# Side-chain swaps in an antibody Fv modelled against a Nocardia CSD domain-containing protein

The target was a CSD domain-containing protein from Nocardia.

Target sequence: MAKTTTAQQTESYGTVVWFDAAKGFGFIAPVDRRSIPVFVEFSNIELPGYRTLVAGQAVTFVRSFGRNGVEATRVRPITPG

Starting Fv: VH: EVQLQQSGAELVRPGALVKLSCKASGFIYNLPFIHWVKQRPEQGLELIGWIYAGRGITIYDPKFQDKASITADTSSNTAYLQLSSLTSEDTAVYYCARYYGIYIDYWGQGTTLTVSS VL: DIKMTQSPSSMSASLGESVTITCKASRDIGNLLSWYQQKPWKSPKTLIYYNDNLEDGVPSRFSGSGSGQDYSLTISSLESDDTATYYCLQSKTKPPTFGSGTKLELK

Co-folded model of the target and the binder:
Amino acid sequence: MAKTTTAQQTESYGTVVWFDAAKGFGFIAPVDRRSIPVFVEFSNIELPGYRTLVAGQAVTFVRSFGRNGVEATRVRPITPG
Amino acid sequence: EVQLQQSGAELVRPGALVKLSCKASGFIYNLPFIHWVKQRPEQGLELIGWIYAGRGITIYDPKFQDKASITADTSSNTAYLQLSSLTSEDTAVYYCARYYGIYIDYWGQGTTLTVSS
Amino acid sequence: DIKMTQSPSSMSASLGESVTITCKASRDIGNLLSWYQQKPWKSPKTLIYYNDNLEDGVPSRFSGSGSGQDYSLTISSLESDDTATYYCLQSKTKPPTFGSGTKLELK
């Protein structure tokens, strides 16, 4: 079920599986646990200053479909209210 | 047709250096992640490490940090595993495998390395 | 630093039976677990990804289940072709780690 992905205009919600701050990449597990984790590079993290994430961090993101497969774009941490 | 084609068997002497290759073909996507796995005779699978080929970024299992060097050539869709200071403990079959979505979806056929005096 | 405890290490079963192989992680891995089959003298083959999703071409008599720390591969209606060693792989951490394997033989 979850191997097929399409580019979407809408935001998706997920949790960071891990992110290597020194190497600038990681993976996000979508809240739909049947969807496979999505690759994220630091350049797609929308933060002022440091573009990094931490394991367990809640985020929103948009899927982008390209030459290297699906990756997360417009990745934004969700600030607890 | 999707394939990970590995280089042929190697017979080498202790202390030598060897470089194994893994060529990807038939994939819709570029070669983003290649995983290298070691299997000694009659033993289980051990992760050596993986490479994000587009950036040449590697992650190694700590046991292999001083033994293995993983590289890639994106123009030829080929990943490489270099093993140094070979000993009999390095005698094994070495597999390359592609990660997709944080799991392995394709395996190469394996390369047998024999380290013999 | 996640340890995967795979059990049993080996087992025998008869044609037509169902068997269950388990992997226990030392910490919650959030369904980030996959299963692989390795027949004698062959490279591994992917069976199941993300806990319970069958890879294309894998017979439906293979199924994955579990959550948290505890995961299982069930093979129903065993066939002689199922003689193999089965491995789990956790992908919660970098690098991921394999279970130690379960060798299944048919009587």
């Amino acid at each position: 079920m979850a191997k097929t992905t399409t580019a979407q205009q809408t935001e998706s919600y997920g949790t960071v599986v891990w992110f290597d701050a020194a190497k600038g990449f990681g993976f996000i597990a979508p809240v739909d646990r049947r969807s496979i984790p999505v690759f994220v590079e630091f350049s797609n993290i929308e933060l002022p200053g440091y573009r990094t994430l931490v394991a367990g961090q809640a985020v929103t993101f948009v899927r982008s479909f390209g030459r290297n497969g699906v990756e997360a774009t417009r990745v934004r941490p969700i600030t607890p209210g | 047709e999707v394939q990970l084609q590995q280089s042929g068997a190697e017979l080498v002497r202790p202390g030598a250096l060897v470089k194994l290759s893994c060529k990807a073909s038939g994939f819709i996507y570029n070669l983003p992640f290649i995983h290298w796995v070691k299997q000694r005779p009659e033993q289980g699978l051990e992760l050596i490490g993986w490479i994000y080929a587009g950036r040449g970024i590697t992650i190694y299992d700590p046991k292999f940090q001083d033994k293995a060097s993983i590289t890639a050539d994106t123009s030829s869709n080929t990943a490489y595993l270099q093993l140094s200071s070979l000993t009999s403990e390095d005698t094994a079959v070495y597999y390359c495998a592609r990660y997709y979505g944080i799991y392995i979806d394709y395996w190469g056929q394996g390369t047998t390395l024999t380290v013999s005096s | 630093d996640i340890k995967m405890t795979q059990s049993p290490s080996s087992m025998s079963a008869s044609l037509g039976e169902s068997v269950t192989i388990t992997c226990k992680a030392s910490r919650d891995i959030g369904n980030l677990l996959s299963w692989y089959q390795q027949k004698p003298w062959k490279s591994p083959k992917t069976l199941i990804y993300y806990n319970d999703n069958l890879e294309d071409g894998v017979p439906s008599r293979f199924s994955g289940s579990g959550s948290g720390q505890d995961y299982s591969l069930t093979i129903s209606s065993l066939e002689s072709d199922d003689t193999a060693t089965y491995y789990c792989l956790q992908s919660k951490t970098k690098p991921p780690t394999f279970g130690s394997g379960t060798k299944l033989e048919l009587k």

Binding was never measured, and every structure and outcome described here is a computed prediction.

## 1. Mutant H:N30T/H:R55Q/L:E55V

The starting Fv served as the first reference (H: and L: mark its sequentially numbered heavy and light chains; target residues have no prefix). H:N30 hydrogen-bonded to N68 and, backbone to backbone, to R67. H:R55 formed a salt bridge with E41, while L:E55 had no lasting contact.

The predicted effect of these swaps on binding was strongly negative. The mutant could not be placed reliably on the target. Losing the charge opposite E41 may have contributed, but the swaps could not be judged separately.

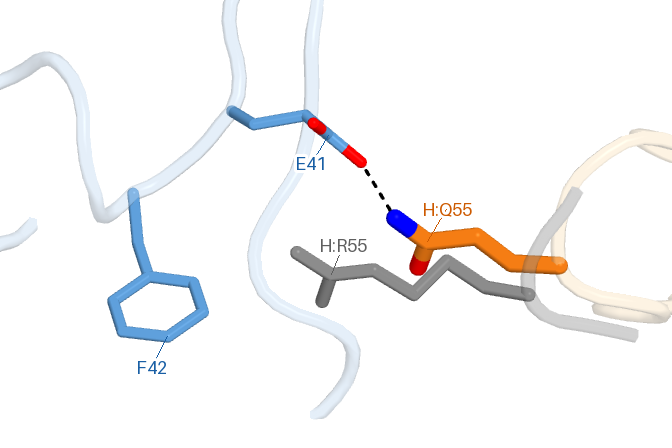
H:R55Q beside E41 and F42, with the old side chain gray, the new one orange and target residues blue. The close-ups each come from a single predicted structure, whose polar contacts are dashed; some don't hold up in repeat predictions, and the text doesn't count them.

## 2. Mutant H:F33Q/H:G101W

H:F33 lay against the aromatic strand residues F25, F27 and F39, whereas H:G101 only grazed I36 and P37.

The modelled binding outlook was much poorer, with no dependable arrangement of the complex. Polar glutamine probably suited the phenylalanine patch badly, and tryptophan may have been too bulky for the glycine site.

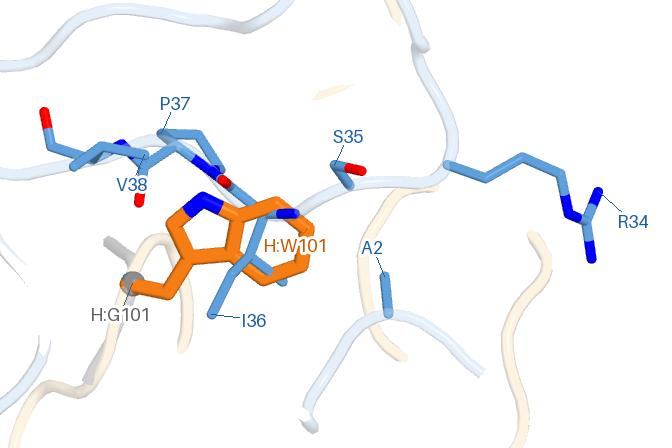
H:G101W, overlaid on the reference pose, with A2 and R34 through V38.

## 3. Mutant H:P32Q/H:Y99V/L:Y50Q/L:K92F

L:Y50 rested on the loop residues R33 and S35. H:P32 brushed N68, L:K92 brushed V17 and W18, and H:Y99 had no regular partner.

Following these swaps, the target was predicted to be bound better, and the mutant became the reference. L:Q50 hydrogen-bonded to the backbone of R33 and S35 and leaned on I36. H:Q32 packed against N68 and bonded to its backbone, while L:N31 gained a hydrogen bond to R33. H:V99 and L:F92 added no contacts. The glutamine amides plausibly helped by pairing with exposed loop backbone.

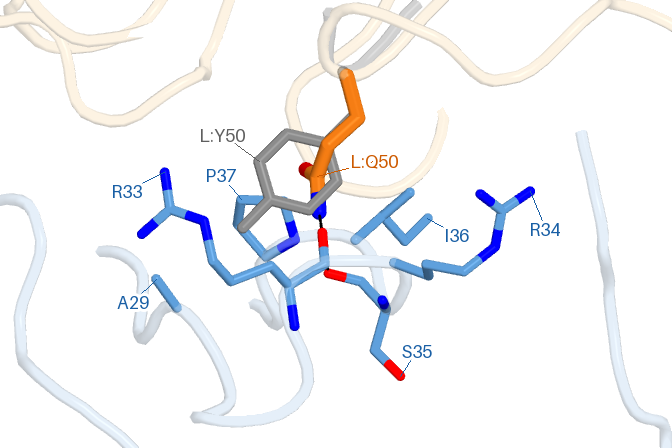
L:Y50Q with A29 and R33 through P37.

## 4. Mutant H:G101L/L:N31Q/L:Y49D

H:G101 lightly touched F27, I36 and P37. L:N31 hydrogen-bonded to R33, and the framework residue L:Y49 sat against I36.

The computed effect on binding was negative. H:L101 reached I36 and V70, but L:Q31 and L:D49 scarcely met their partners, and H:Y100 came away from I36. The leucine apparently did not compensate for the lost hydrogen bond and aromatic cover.

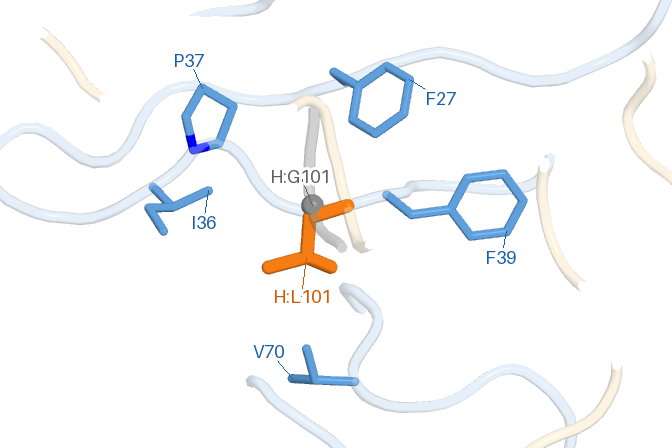
H:G101L with F27, I36, P37, F39 and V70.

## 5. Mutant H:R55T/H:G101S/L:L32V

H:R55 paired with E41, H:G101 skimmed F27, I36 and P37, and L:L32 packed against V17 and P37.

The predicted binding outlook was negative. H:S101 met I36 and hydrogen-bonded to the P37 backbone, but H:T55 hardly reached E41 and L:V32 lost steady contact. Shortening those side chains, at the cost of a salt bridge and nonpolar packing, probably outweighed anything serine added.

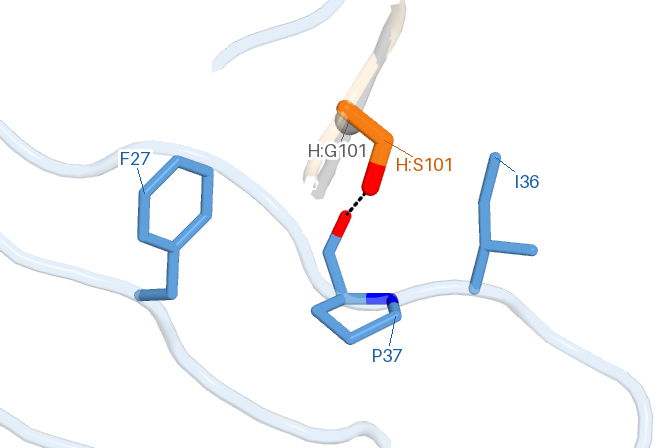
H:G101S with F27, I36 and P37.

## 6. Mutant H:I102L/L:N31Y

H:I102, in CDR-H3, rested on F27 and P37, while L:N31, in CDR-L1, hydrogen-bonded to R33.

Following these swaps, tighter binding was predicted, and both were carried into a new reference. H:L102 additionally reached W18, and L:Y31 packed against R33 while keeping the hydrogen bond. Elsewhere, H:Y52 engaged E41 and H:Y100 met G69, although H:W50 left F25. Leucine's more distal branching and tyrosine's broad ring may each have improved the fit.

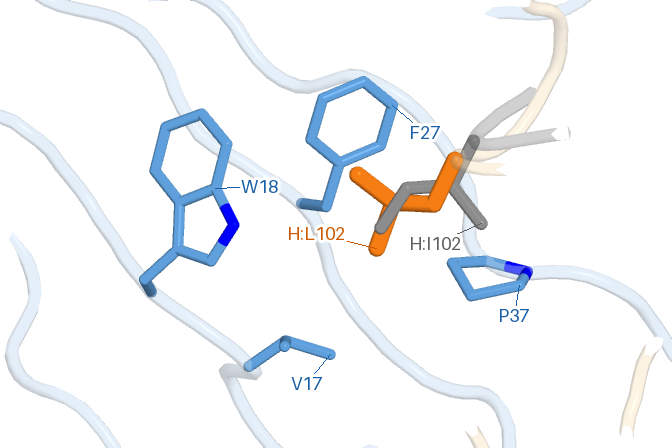
H:I102L with V17, W18, F27 and P37.

## 7. Mutant H:L102I/L:Y31N/L:Q50Y

These swaps restored three starting residues. In the reference, H:L102 contacted W18, F27 and P37, L:Y31 held R33, and L:Q50 bonded to the backbone of R33 and S35.

The modelled effect on binding was strongly negative. H:I102 missed W18, L:N31 only grazed R33, and L:Y50 packed without the backbone bonds. H:Y52 also lost E41, and L:N53 its bond to R34. This sequence differed from mutant 3 only by L:Q50Y, and its fall exceeded the gain of mutant 6, suggesting that the glutamine mattered in itself.

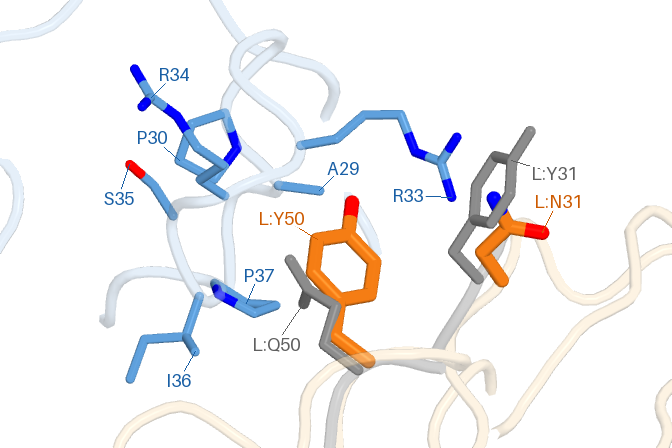
L:Q50Y/L:Y31N with A29, P30 and R33 through P37.

## 8. Mutant H:Y29S/L:Y31N

H:Y29 lay along R67, N68 and G69, and L:Y31 both packed against R33 and hydrogen-bonded to it.

The computed binding outlook was negative. H:S29 made no persistent contact, and L:N31 barely reached R33. The small polar residues presumably could not cover the surfaces that the rings had, though the share of each swap was unresolved.

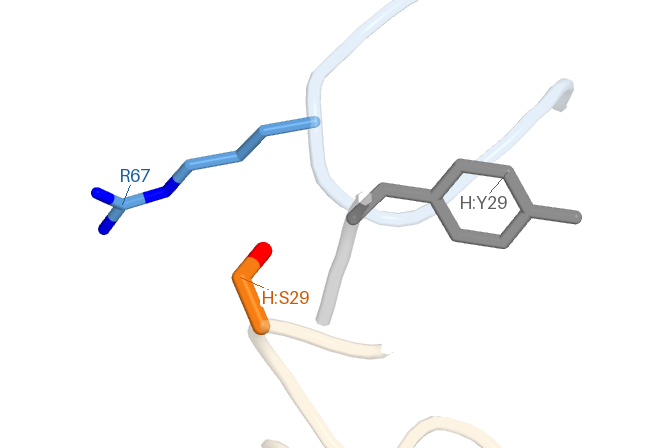
H:Y29S near R67, with the reference overlaid on the mutant's pose.

## 9. Mutant H:Y29L/H:F33L/H:L102S

H:Y29 contacted R67 through G69. H:F33 covered F25, F27 and F39, and H:L102 covered W18, F27 and P37.

Following these swaps, the target was expected to be bound far more weakly. No trustworthy pose emerged from which to read new contacts. Shrinking two side chains that converged on F27 may have undermined the hydrophobic centre of the interface.

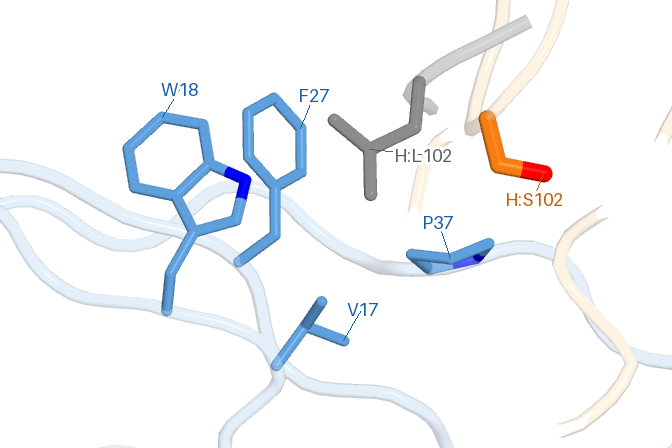
H:L102S, overlaid on the reference pose, with V17, W18, F27 and P37.

## 10. Mutant H:Y29L/H:Y100S/H:G101W/H:Y103D

H:Y29 lay on R67 through G69. In CDR-H3, H:Y100 touched I36 and G69 and bonded to the V70 backbone, H:G101 skimmed F27, I36 and P37, and H:Y103 covered I36 and P37.

The predicted effect on binding was strongly negative. The Fv shifted: H:W101 met A29, H:D103 formed a salt bridge with R34, H:S100 grazed R34, and H:L29 had no steady partner. H:Y52 lost E41 and H:L102 lost W18. Reshaping CDR-H3 probably displaced more packing than a new charge pair could repay.

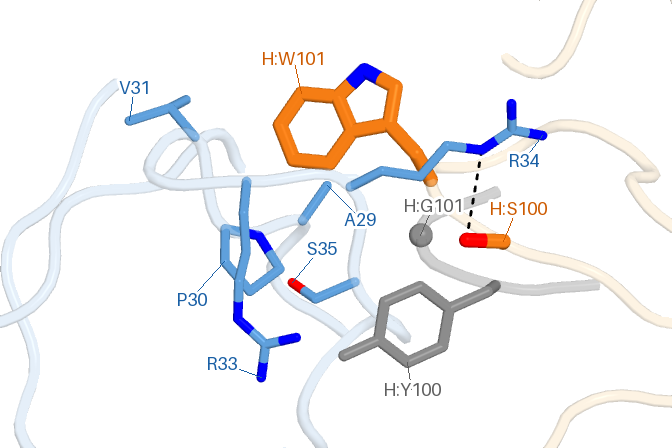
H:G101W/H:Y100S with A29 through V31 and R33 through S35, the reference overlaid on the mutant's pose.

## 11. Mutant H:Y29E/H:T58E/H:L102E

H:Y29 packed along R67 through G69, the H:T58 backbone bonded to K23, and H:L102 sat among W18, F27 and P37.

The modelled binding outlook was strongly negative, and the placement of the Fv was uncertain. A carboxylate at H:102 would be costly to bury against nonpolar rings, although the other glutamates may also have contributed.

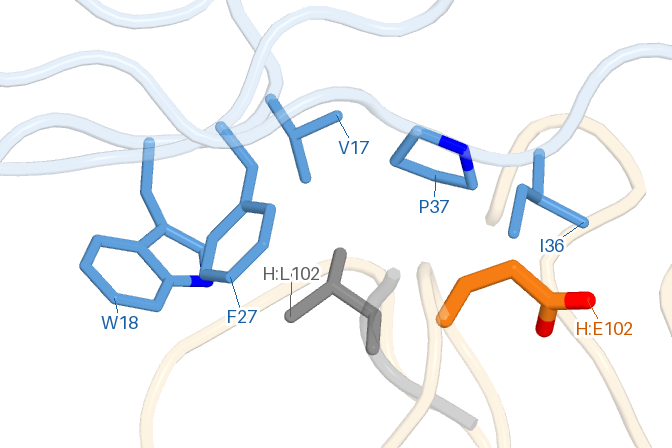
H:L102E, overlaid on the reference pose, with V17, W18, F27, I36 and P37.

## 12. Mutant H:I57Y/H:Y103F

H:I57 contacted K23 and F25, and H:Y103 contacted I36 and P37.

Following these swaps, the target was predicted to be bound about equally well, so mutant 6 remained the reference. H:Y57 kept F25 but not K23, and H:F103 kept both partners, suggesting that the ring at H:103 mattered more than its hydroxyl.

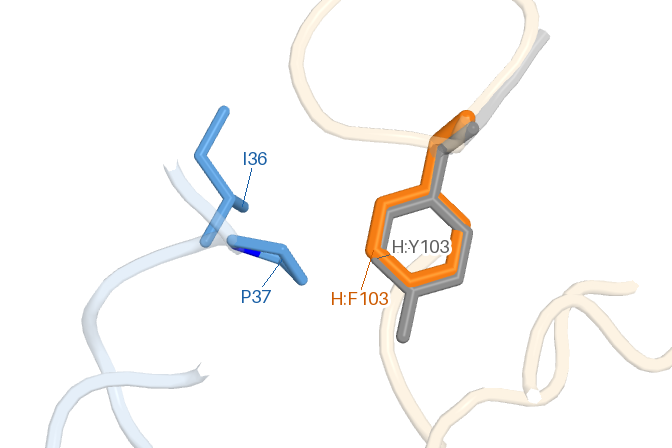
H:Y103F with I36 and P37.

## 13. Mutant H:L102A/L:Y31N/L:Q50Y

H:L102 packed against W18, F27 and P37, L:Y31 engaged R33, and L:Q50 bonded to the R33 and S35 backbone.

The computed effect on binding was strongly negative, and no reliable complex was obtained. Mutant 7, identical except for isoleucine at H:102, had retained a defined pose, which pointed to a sizeable hydrophobic residue there as an anchor.

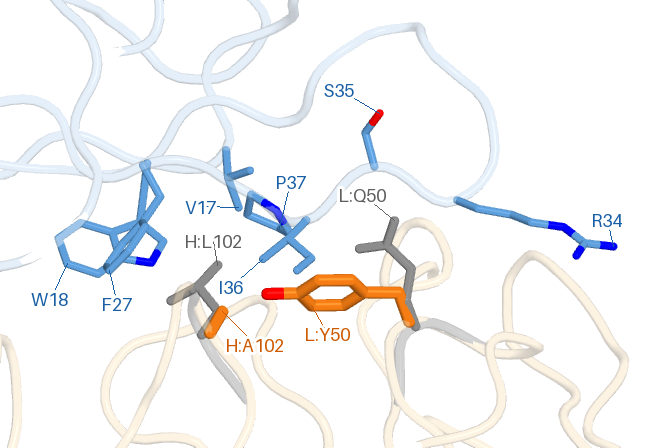
L:Q50Y/H:L102A with V17, W18, F27 and R34 through P37.

## 14. Mutant H:L31P/H:Y52W/L:P95L

H:Y52, in CDR-H2, lay against F39 and E41 and hydrogen-bonded to the latter. Neither H:L31 nor L:P95 touched the target consistently.

The predicted binding outlook was positive, and this mutant became the reference. H:W52 spanned F25, F39 and E41 without the hydrogen bond, H:P31 met F39, and L:L95 stayed out of steady contact. H:W50 regained F25 and H:L102 added V17, while H:I59 left F25 and L:Y31 lost its bond to R33. Fuller nonpolar cover of the aromatic patch was the likely benefit, though no swap was tested alone.

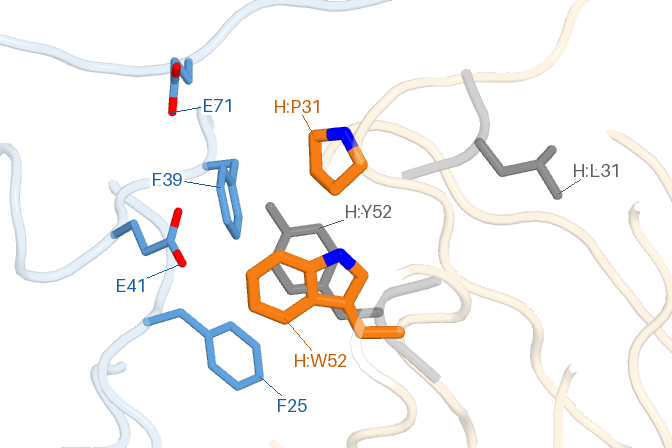
H:Y52W/H:L31P with F25, F39, E41 and E71.

## 15. Mutant H:I28L/H:Y29T/L:L32M

H:I28 bonded to N68 through its backbone, H:Y29 by now only brushed N68, and L:L32 rested on V17.

Following these swaps, binding was expected to be much the same, and they were not kept. H:L28 preserved the backbone bond and H:T29 the glancing contact, so neither side chain seemed critical in this reference. L:M32 added P37, and L:Y31 and L:N53 gained bonds to R33 and the R34 backbone respectively. The contacts did not explain why these additions brought no gain.

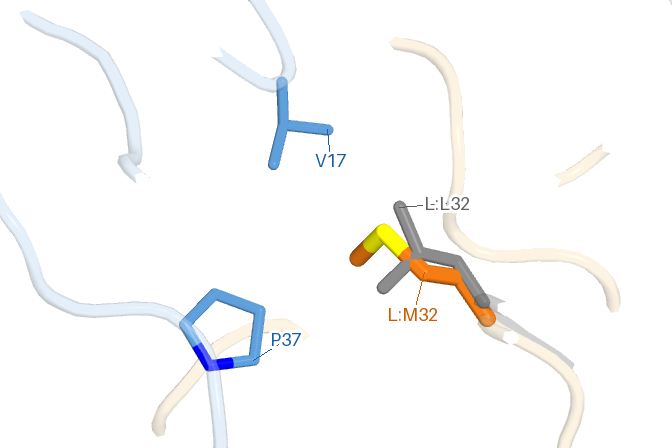
L:L32M with V17 and P37.

## 16. Mutant H:F33L/H:G101L/H:Y103F/L:Y49K

H:F33 covered F25, F27 and F39, and H:G101 grazed F27, I36 and P37. H:Y103 lay on I36 and P37, and L:Y49 on I36.

The modelled effect on binding was negative. H:L33 and L:K49 had no stable contacts. H:L101 met I36, but H:Y100 and H:F103 no longer did, and H:W52 left E41. New contacts from H:P31 to F27 and H:R55 to the K23 backbone seemingly did not offset the lost aromatic packing. As in mutant 4, leucine at H:101 may have crowded its neighbours off I36.

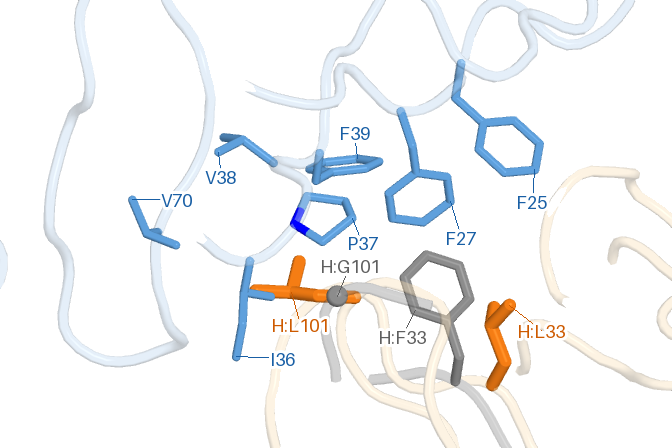
H:G101L/H:F33L with F25, F27, I36 through F39, and V70.

## 17. Mutant H:F27V/H:Y29L/L:F92M

H:F27 packed against N68, which H:Y29 only skimmed, and L:F92 lightly touched V17 and W18.

The computed binding outlook was neutral, and the reference was retained. Each replacement reproduced the old contacts, implying that these positions did not need aromatic rings in this background.

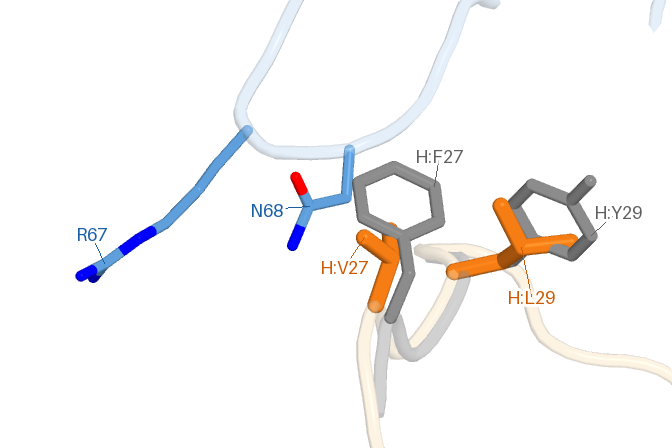
H:Y29L/H:F27V with R67 and N68.

## 18. Mutant L:G30L/L:F92N

L:G30 had no regular partner, and L:F92 just reached V17 and W18.

Following these swaps, the target was predicted to be bound about as well as by the reference, which stayed unchanged. L:L30 found no partner and L:N92 remained marginal, probably because both lay at the rim of the interface.

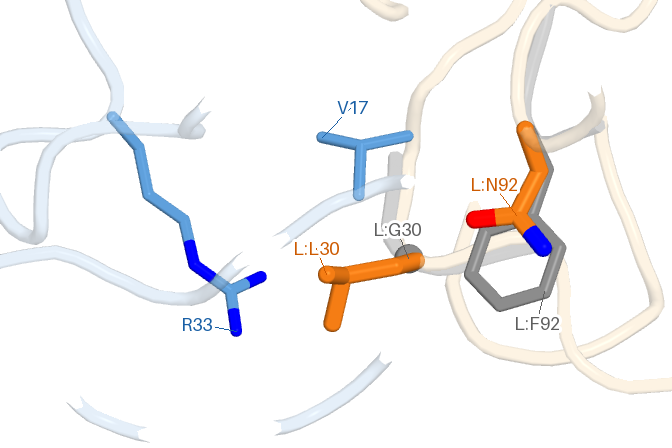
L:F92N/L:G30L with V17 and R33.

## The resulting design and the target's preferences

Mutant 14 was the best overall, with a confidently modelled interface and far better predicted binding than the starting Fv. It carried H:L31P/H:P32Q/H:Y52W/H:Y99V/H:I102L and L:N31Y/L:Y50Q/L:K92F/L:P95L.

Final Fv: VH: EVQLQQSGAELVRPGALVKLSCKASGFIYNPQFIHWVKQRPEQGLELIGWIWAGRGITIYDPKFQDKASITADTSSNTAYLQLSSLTSEDTAVYYCARVYGLYIDYWGQGTTLTVSS VL: DIKMTQSPSSMSASLGESVTITCKASRDIGYLLSWYQQKPWKSPKTLIYQNDNLEDGVPSRFSGSGSGQDYSLTISSLESDDTATYYCLQSFTKLPTFGSGTKLELK

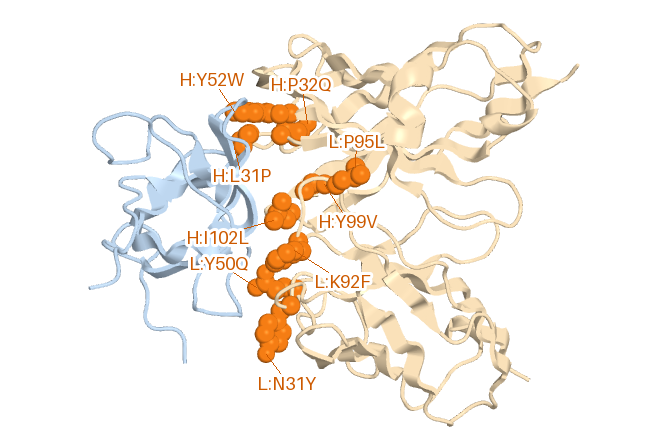
The final complex, with the target pale blue, the binder pale orange and side chains that differ from the start as orange spheres.

Because swaps came in groups, preferences at single positions remained inferences. The predictions favored a hydrophobic centre over W18, F25, F27 and F39, built from phenylalanine at H:33, leucine at H:102, tryptophans at H:50 and H:52, and proline at H:31. Around I36 and P37 they favored aromatic rings at H:100, H:103 and L:49, with glycine at H:101. At the polar margins they favored glutamine at L:50 for the R33 and S35 backbone, tyrosine at L:31 against R33, and arginine at H:55 opposite E41. The best design also retained a backbone bond from H:N30 to N68 and the untested salt bridge from L:K94 to D20.

The predictions tolerated the swaps tried at H:27, H:28, H:57, L:30 and L:92, and at H:29 once its contact had faded. They disfavored every mutant that replaced H:F33, H:R55 or H:G101, put a small or charged residue at H:102, or introduced charge at H:103 or L:49.